Fitting a nanobody to a Capsicum PLAT domain-containing protein

How does a binder grip a site where exposed backbone, greasy side chains and charged groups lie side by side? The backbone wants hydrogen-bond partners, the nonpolar surface wants covering, and the charges are costly to bury unpaired. This is the problem posed by the strands and loops of our target, a PLAT domain-containing protein from Capsicum. Every structure and outcome here is a computed expectation, and real binding may differ.

The target sequence is: MGVAQVNQFWFHLMFILLSASISSISGDETNNCIYTAYVRTGPFDEDATDSKITLTLYDASGHGIRINNLVTWGGLMGKGYNYFERENLDMFSGKGPCLNGTICKMVLASDGTGRNHEWFCNYVEVTSTGAHKRCSQQLFTVDQWLSTNRSPYQLSATRNNCRRMSDEQQPLYDSESNHVVDVI

The starting nanobody is: EVQLQASGGGLVQAGGSLRLSCAASGRTSRLYITAWFRQAPGKEREFVTAISLNDGTTSYTDSVKGRFTISRDNAKNTVYLEMNSLKPEDTAVYYCATTRFYYFDLSTDEEDYDYWGQGTQVTVSS

The predicted pose of the binder on its target:
């Protein structure tokens, strides 16, 4: 009788300890999103770069994320691949915290280093998605040299659509839907 | 607003250990990175270590790798710095700082940090 009760007691203790351990192993419940940047390099001679490219993204509240090096952060091509070559469309993807608002501002910057240190960027398109979230997509037209030797002689480009999005409460979808119907 | 309270400093012999705490209070819901900086007498403040509150990713300056460990307890809004194998060169005021902006490289630049604690003195005697 006493031996059986001692075994039952140890069994309950092991179960309690196991339950506590399971509770303490609760995973990372942080709200994470997958960000993907599509970056088009221009068609010009010598517009490719070996420089470090930084992309900073903001929502309307001024919160955001900074990717200090697109290639090391999210480059998925094999060793030795040349990102930002003439006419490339490069894709960079990684995980990060979700922003509460829609991405509406971008700063794109080059550190101006390397043998090929002048770059012409046509555009950056950013998508983001996460669990139970709609896919967000934003295109930033750049059409600019990032260079100290070519106009506008800036190593960075800022594109800010936040004021426009804040001022325009009416979705463009309604306008385009009506326009398409009228044409047909 | 956000307030940070750094604590756990003190006097310790070389080779000893200390645990620092950085407790955040106020509007803490969108803090992304907490870092420790330190300032020795007559020197500029320097980066020591950082942790992402989002996923626990860490970064360390070379002089503390293998000796210091940063950790987080998000339920308590607290970040810890375990300092082991302390050297006299570790003597400094230690500051914690945090951001509302996420830097994938866990920025070592103090200008990127939005909120700062008052600091706690660590003294390592030989």
């Amino acid at each position: 009788m006493g031996v059986a009760q001692v075994n039952q007691f140890w069994f309950h203790l092991m179960f309690i300890l196991l339950s506590a351990s399971i509770s303490s192993i609760s995973g990372d419940e942080t709200n994470n999103c997958i960000y993907t940047a599509y970056v088009r390099t221009g068609p010009f001679d010598e517009d490719a770069t070996d420089s470090k490219i930084t992309l900073t993204l903001y929502d309307a509240s001024g919160h955001g994320i900074r990717i200090n090096n697109l290639v090391t952060w999210g480059g998925l091509m094999g060793k030795g691949y040349n990102y930002f070559e003439r006419e490339n469309l490069d894709m960079f993807s990684g995980k990060g915290p979700c922003l509460n608002g829609t991405i509406c501002k971008m700063v794109l910057a080059s550190d101006g280093t390397g043998r090929n240190h002048e770059w012409f960027c046509n555009y950056v398109e950013v998508t983001s998605t996460g669990a139970h979230k709609r896919c967000s997509q934003q295109l930033f037209t750049v059409d600019q040299w990032l260079s100290t030797n070519r106009s506008p002689y800036q190593l960075s480009a800022t594109r800010n659509n936040c004021r426009r999005m804040s001022d325009e409460q009416q979705p463009l979808y309604d306008s385009e839907s009506n326009h398409v119907v009228d044409v047909i | 607003e956000v307030q940070l309270q750094a604590s756990g400093g003190g006097l310790v012999q070389a080779g000893g250990s200390l645990r620092l705490s950085c407790a955040a209070s106020g509007r803490t819901s969108r803090l992304y990175i907490t870092a420790w900086f330190r300032q020795a007498p007559g020197k500029e403040r320097e980066f020591v270590t950082a942790i992402s509150l989002n996923d626990g990713t860490t970064s360390y300056t070379d002089s503390v790798k293998g000796r210091f460990t940063i950790s987080r307890d998000n339920a308590k809004n607290t970040v810890y710095l375990e300092m082991n194998s302390l050297k006299p060169e570790d003597t400094a005021v230690y500051y914690c700082a945090t951001t509302r902006f996420y830097y994938f490289d866990l920025s070592t630049d103090e200008e990127d940090y939005d909120y700062w604690g008052q600091g706690t003195q660590v003294t390592v005697s030989s």

Numbering runs sequentially along each chain, with no antibody scheme. All swaps are in the binder, and target residues are marked as such. Each mutant is made from the current lead and compared with it, beginning with the starting nanobody.

In CDR3, F101 covers target T56, Y58 and H63 through R66. Y102 pairs its backbone with target G64 and R66 and rests on I65 and P97, while S107 grazes target R66. If F101Q+Y102R+S107Y were made, would binding suffer? Yes, severely, by prediction. The model finds no reliable placement for this mutant. Replacing two rings with polar chains plausibly costs nonpolar contact.

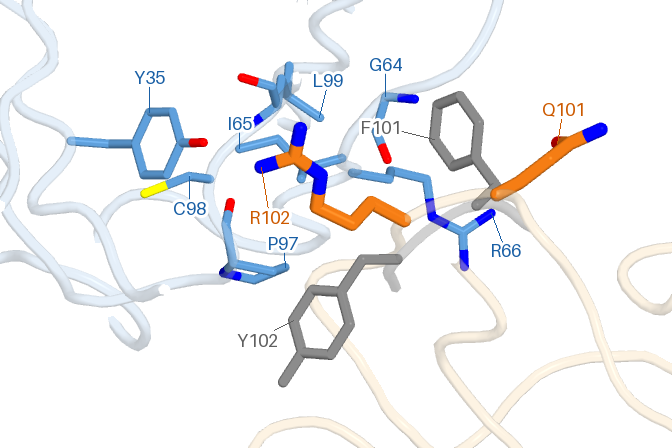
Y102R and F101Q are overlaid on the lead's pose near target G64, I65, R66 and P97, with old side chains gray, new ones orange and target residues blue. Each close-up shows one of several predicted models, with close polar atoms joined by dashes; only those that persist from model to model count as bonds in the text.

Y32 in CDR1 leans on target P97, and D105 in CDR3 hydrogen-bonds to target N68. Would you keep Y32P+D105T or drop it? Drop it; predicted binding falls sharply. The docking becomes uncertain. Proline may bend CDR1 as well as removing a ring, though the lost aspartate could also matter.

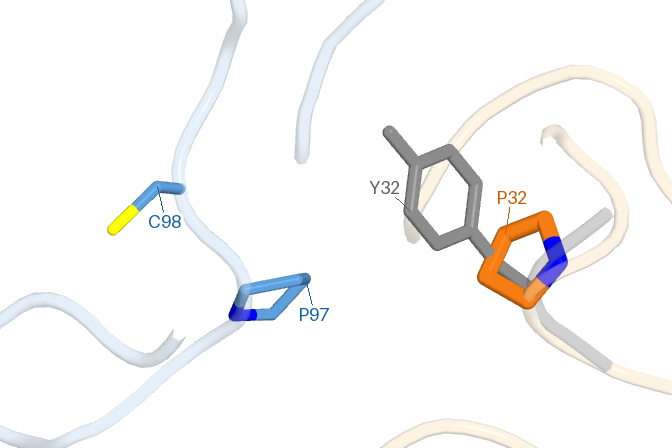
Y32P is overlaid on the lead's pose beside target P97 and C98.

R30 in CDR1 forms a salt bridge with target D59, hydrogen-bonds to H63 and touches N100, near where the binder's Y32 meets target P97. Does R30Y+Y32I hurt binding? Yes, the predicted damage is large. No dependable complex emerges. Losing the charge or the flat ring at 32 could each explain it.

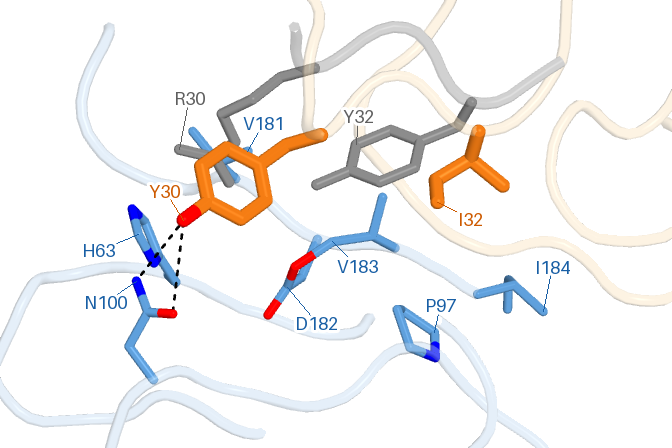
R30Y and Y32I are shown with target residues including H63, P97 and N100.

Y102 lies along the target strand, D105 bonds to target N68, and D112 forms a salt bridge with target R66. If Y102Q+D105G+D112T were made, would binding suffer? Yes, it is expected to suffer badly. The binder has no clear position. A ring and two acids go together, probably weakening both packing and attraction to the target's arginine.

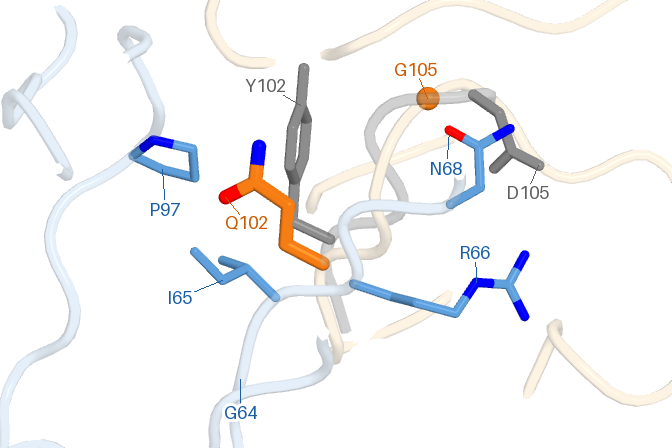
Y102Q and D105G are overlaid on the lead's pose near target I65, R66, N68 and P97.

R30 pairs with target D59, F101 spreads across the target's strands, and Y103 lies against target R66. Would you keep R30N+F101T+Y103E? Drop it; computed binding is far worse. Glutamate might seem a natural partner for arginine, but no trustworthy pose shows such a pair. Losing two rings and a positive charge may outweigh any gain.

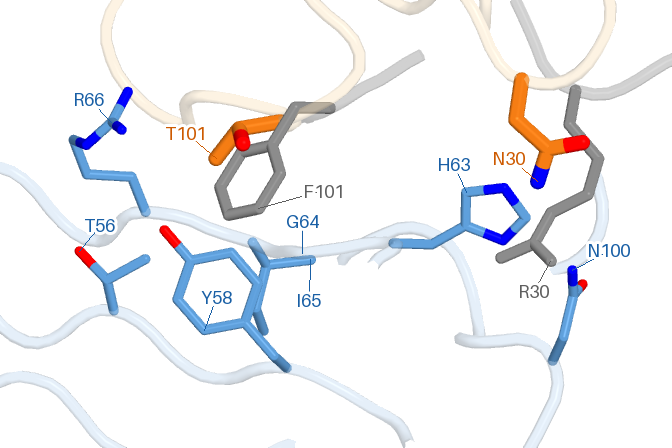
F101T and R30N are shown with target T56, Y58, H63 through R66, and N100.

Y102 rests on target I65 and P97. F104 sits among target I65, I67, W73, K95 and G96, its backbone bonded to R66. Does Y102F+F104Y hurt binding? No, it is predicted to help, and this becomes the current lead. Both rings keep their contacts, and Y104 adds a hydrogen bond to the backbone of target K95. The binder's R30 loses its salt bridge with target D59, and its D105 the bond to target N68. A hydroxyl in effect moves to a place where it has a partner, which probably helps, although neither swap is tested alone.

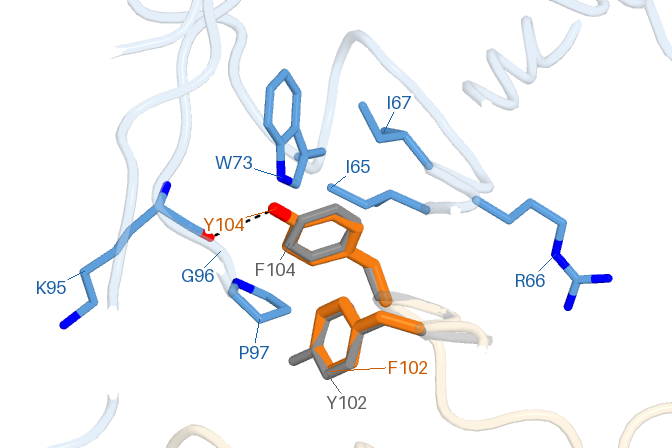
F104Y and Y102F are shown with target I65, R66, I67, W73, K95, G96 and P97.

F102 now covers target I65 and P97, and Y104 fills the patch by target I67, W73 and K95. If F102L+Y104E were made, would binding suffer? Yes, the model expects a steep loss. It cannot settle on a complex. Glutamate would bring charge into largely nonpolar surroundings, and leucine lacks a flat face.

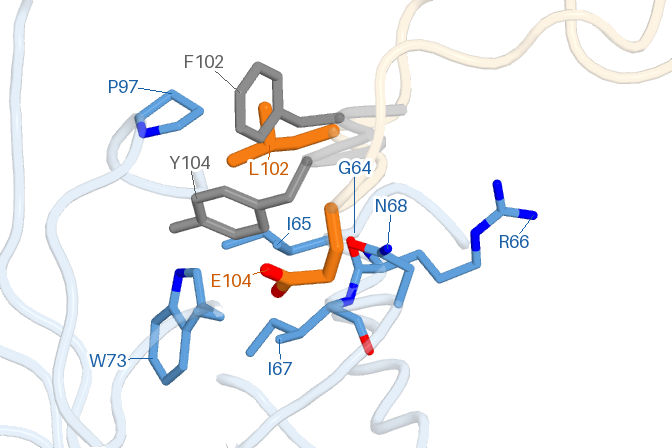
Y104E and F102L are overlaid on the lead's pose near target I65, I67, W73 and P97.

F101 lies over target Y58 and the strand around G64, F102 touches target I65 and P97, and S107 only brushes target R66. Would you keep F101Y+F102L+S107G? Drop it; predicted binding is much poorer. The placement is again unreliable. Leucine at 102 recurs, suggesting that greasiness alone is insufficient, but the added hydroxyl or a more flexible loop may contribute.

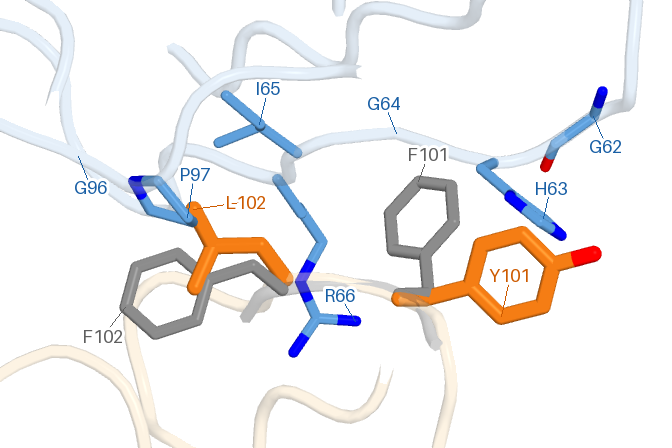
F101Y and F102L are overlaid on the lead's pose near target G62 through R66, G96 and P97.

R100 in CDR3 touches target H63, while F102 and Y104 flank target I65. Does R100K+F102M+Y104V hurt binding? Yes, heavily, in the prediction. No convincing arrangement remains. Charge and nonpolar character are broadly preserved, so shape is a likely issue: neither methionine nor valine reproduces a ring.

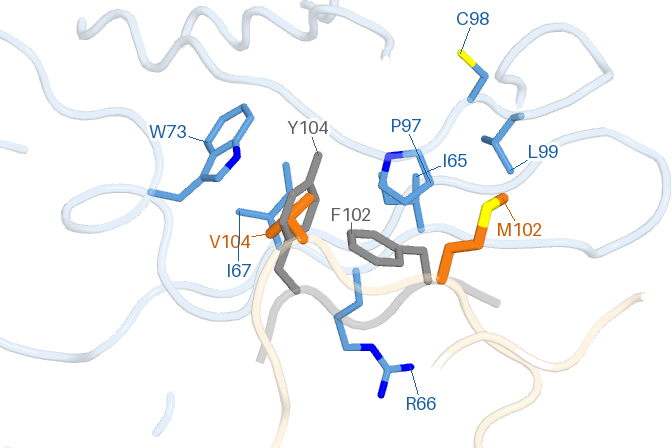
Y104V and F102M are shown with target residues including I65, I67, W73 and P97.

In the current lead, R30 bonds to the backbone of target C98 and touches N100. Y32 meets target P97, and F101 spans target T56, Y58 and H63 through R66. If R30H+Y32F+F101V were made, would binding suffer? No, predicted binding improves, and this mutant takes over as the current lead. H30 contacts target H63, L99 and N100, F32 reaches target L99 as well as P97, and V101 retains target Y58, G64 and I65. The binder's R100 gains bonds to the backbone of target S61 and G64, while its Y104 gains one to target W73 and loses one to R66. Valine favors extended backbone and may let the loop settle, while phenylalanine suits a proline and leucine patch. The credit cannot be divided.

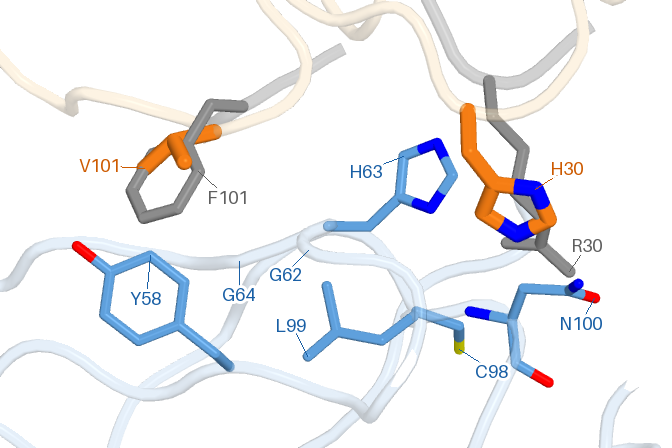
F101V and R30H are shown with target Y58, G62 through G64, and C98 through N100.

R100 now bonds to target S61 and G64 and touches G62 and H63. Y103 lies on target R66, and Y104 bonds to target W73 and K95. Would you keep R100N+Y103F+Y104A? Drop it; expected binding deteriorates greatly. The model cannot place the binder with any assurance. Alanine would leave the patch by target W73 uncovered, a plausible main cause.

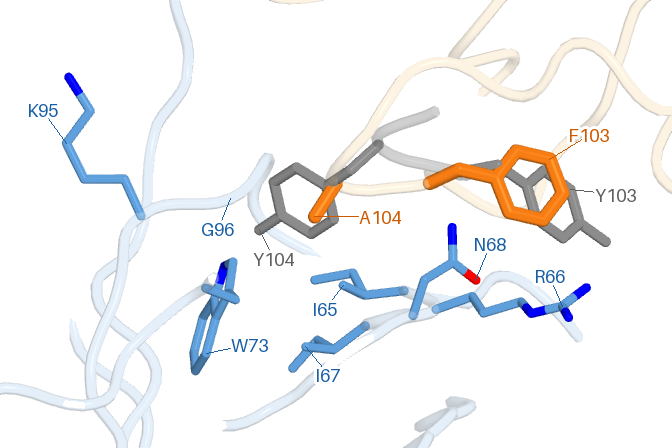
Y104A and Y103F are shown with target I65 through N68, W73, K95 and G96.

H30 rests against target H63, L99 and N100, whereas S52 in CDR2 and D114 in CDR3 have no lasting target contact. Does H30R+S52A+D114K hurt binding? No, the model predicts a gain, giving a new current lead. R30 keeps those neighbors and adds a hydrogen bond to target N100. The binder's Y104 regains its backbone bond to target R66, and its D105 forms a salt bridge there, though the bonds to target S61 and W73 disappear. Arginine's reach may help. A52 and K114 stay clear of the target, so any contribution from them is presumably indirect.

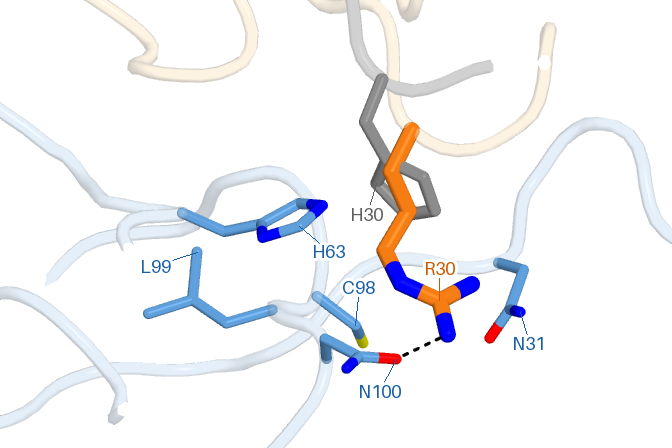
H30R is shown with target N31, H63, C98, L99 and N100.

F32 covers target P97 and L99, N54 in CDR2 skims target N32 and P97, and R100 touches target H63 and pairs with G64. If F32Y+N54G+R100N were made, would binding suffer? Yes, the computed loss is large. The binder shifts. Y32 touches target T30 and P97 but leaves L99, and G54 makes no steady contact. The new asparagine keeps the backbone bond to target G64 but loses H63, and the binder's Y104 and D105 lose their bonds to target R66. Earlier leads tolerate Y32, so the combination may be what unsettles the fit.

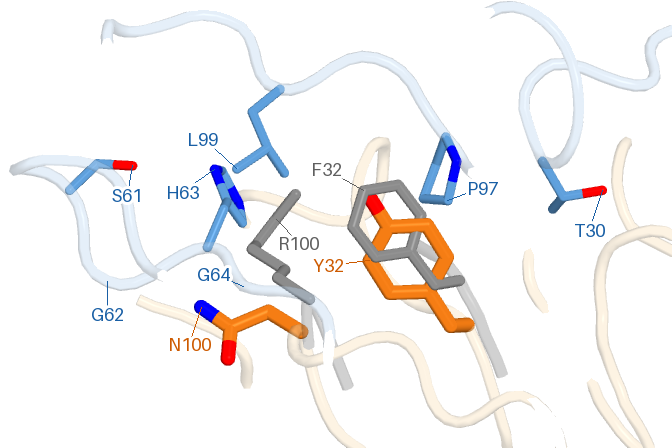
F32Y and R100N are shown with target T30, S61 through G64, P97 and L99.

R27 in CDR1 has no persistent target contact, while Y104 nestles among target I65, R66, I67, W73 and K95. Would you keep R27I+Y104R? Drop it; modelled binding is far weaker. The pose is too uncertain to read. Position 104 is the likelier cause, since arginine would put positive charge on a greasy patch bordered by target R66 and K95.

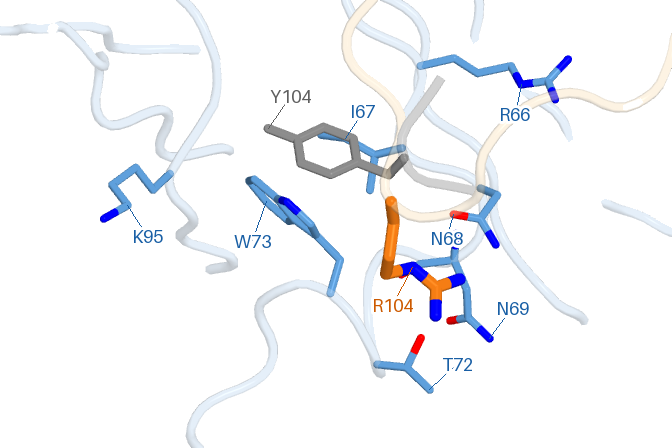
Y104R is overlaid on the lead's pose near target R66, I67, W73 and K95.

Y104 fills that same patch and bonds to the backbone of target K95, while Y115 in CDR3 makes no steady contact. Does Y104Q+Y115W hurt binding? Yes, a major loss is predicted. Q104 keeps the backbone bond to target R66, touches W73 and bonds to the backbone of N68, but gives up I65, I67 and K95. W115 stays off the target. The binder's V101 loses target Y58 and I65, and its D105 loses the salt bridge. New hydrogen bonds appear elsewhere, yet they apparently cannot replace the nonpolar contact.

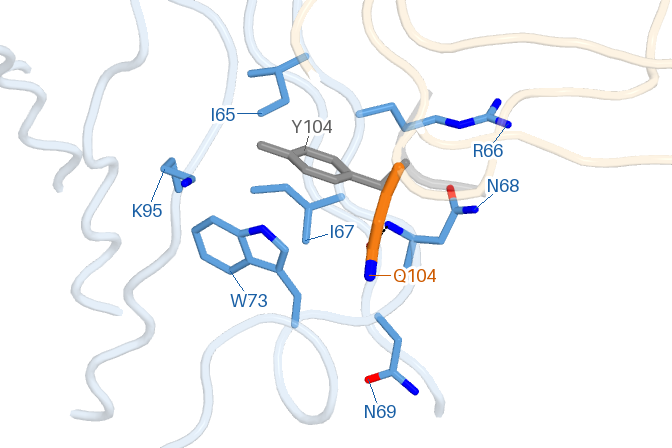
Y104Q is shown with target I65 through N69, W73 and K95.

R30 contacts target H63, L99 and N100, F32 covers target P97 and L99, and S107 scarcely reaches target R66. If R30Q+F32D+S107A were made, would binding suffer? Yes, predicted binding drops a long way. The binder moves, Q30 and D32 both hydrogen-bond to target H63, and A107 has no steady contact. Neither CDR1 position now covers target P97 or L99, which probably costs more than the polar contacts return.

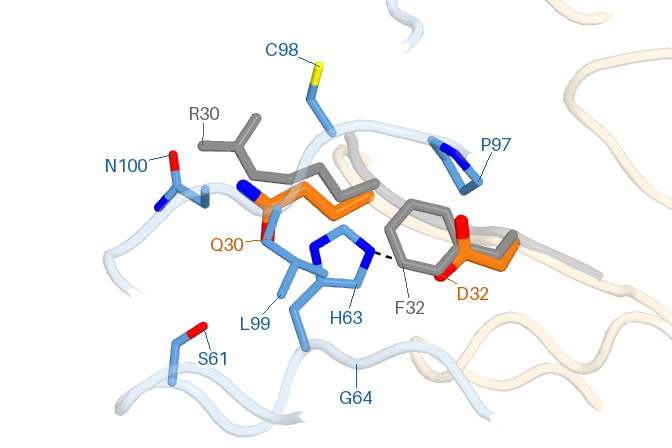
R30Q and F32D are shown with target S61, H63, G64 and P97 through N100.

Y104 sits beside target W73, D105 and D112 both form salt bridges with target R66, and D105 also touches target N68. Would you keep Y104W+D105F+D112Y? Drop it; the expected penalty is severe. No credible docking is found. Both salt bridges become impossible, and tryptophan may be too bulky, though its own effect is not isolated.

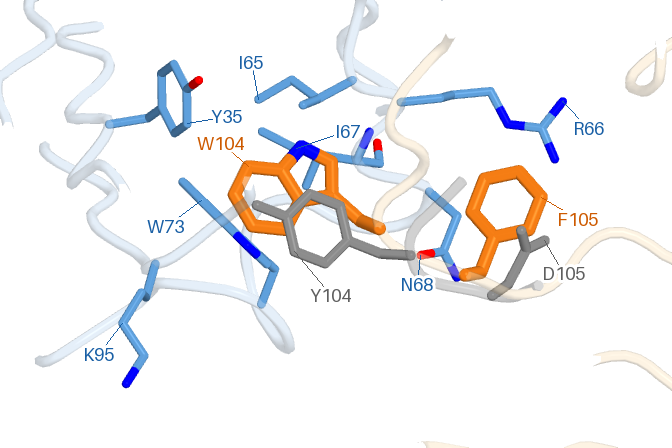
Y104W and D105F are overlaid on the lead's pose near target R66, I67, N68, W73 and K95.

R100 lies against target H63 with its backbone bonded to G64, and Y115 has no regular target partner. Does R100Y+Y115D hurt binding? Yes, predicted binding is worse, though the loss is moderate. Y100 preserves both interactions, D115 stays off the target, and the binder's R30 loses target L99. The contacts explain little here; altered charge or loop support may be responsible.

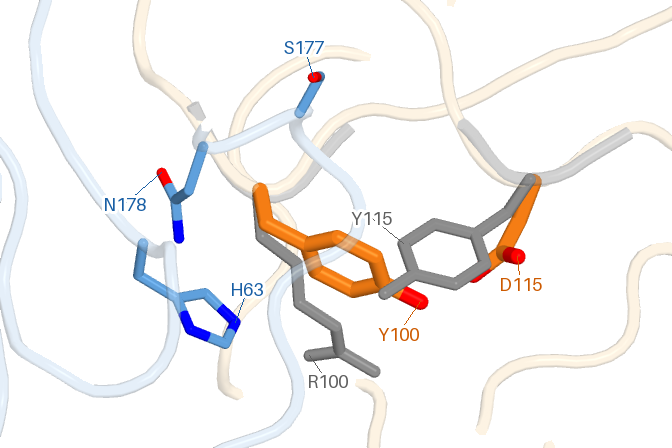
R100Y and Y115D are shown with target H63, S177 and N178.

The best design is therefore the lead produced by H30R+S52A+D114K. Relative to the start it carries Y32F+S52A+F101V+Y102F+F104Y+D114K, with arginine restored at 30. Its predicted binding is far better, and its interface is modelled with confidence.

Its sequence is: EVQLQASGGGLVQAGGSLRLSCAASGRTSRLFITAWFRQAPGKEREFVTAIALNDGTTSYTDSVKGRFTISRDNAKNTVYLEMNSLKPEDTAVYYCATTRVFYYDLSTDEEDYKYWGQGTQVTVSS

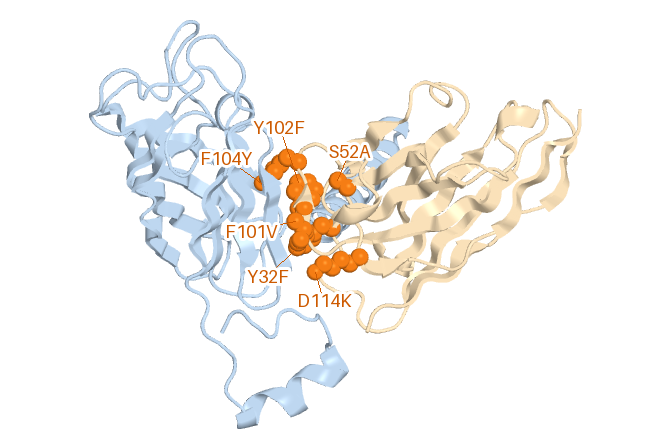
The final complex is shown with the target pale blue, the binder pale orange and side chains that differ from the start as orange spheres.

So what does this target want? The predictions favor a CDR3 that pairs its backbone with target G64 and R66 through binder positions 100, 102 and 104. They favor arginine at 100, compact nonpolar valine at 101, phenylalanine at 102 over target I65 and P97, and tyrosine at 104, covering target I67 and W73 while bonding to the backbone of K95. Around target R66, they favor keeping the binder's Y103, D105 and D112. In CDR1, they favor phenylalanine at 32 against target P97 and L99, and arginine at 30 reaching target N100.

The predictions disfavor nonaromatic side chains at 32, 102 or 104, removal of the acids near target R66, and trading nonpolar coverage for extra hydrogen bonds. Because every mutant combines swaps, these preferences are inferences from the pattern as a whole.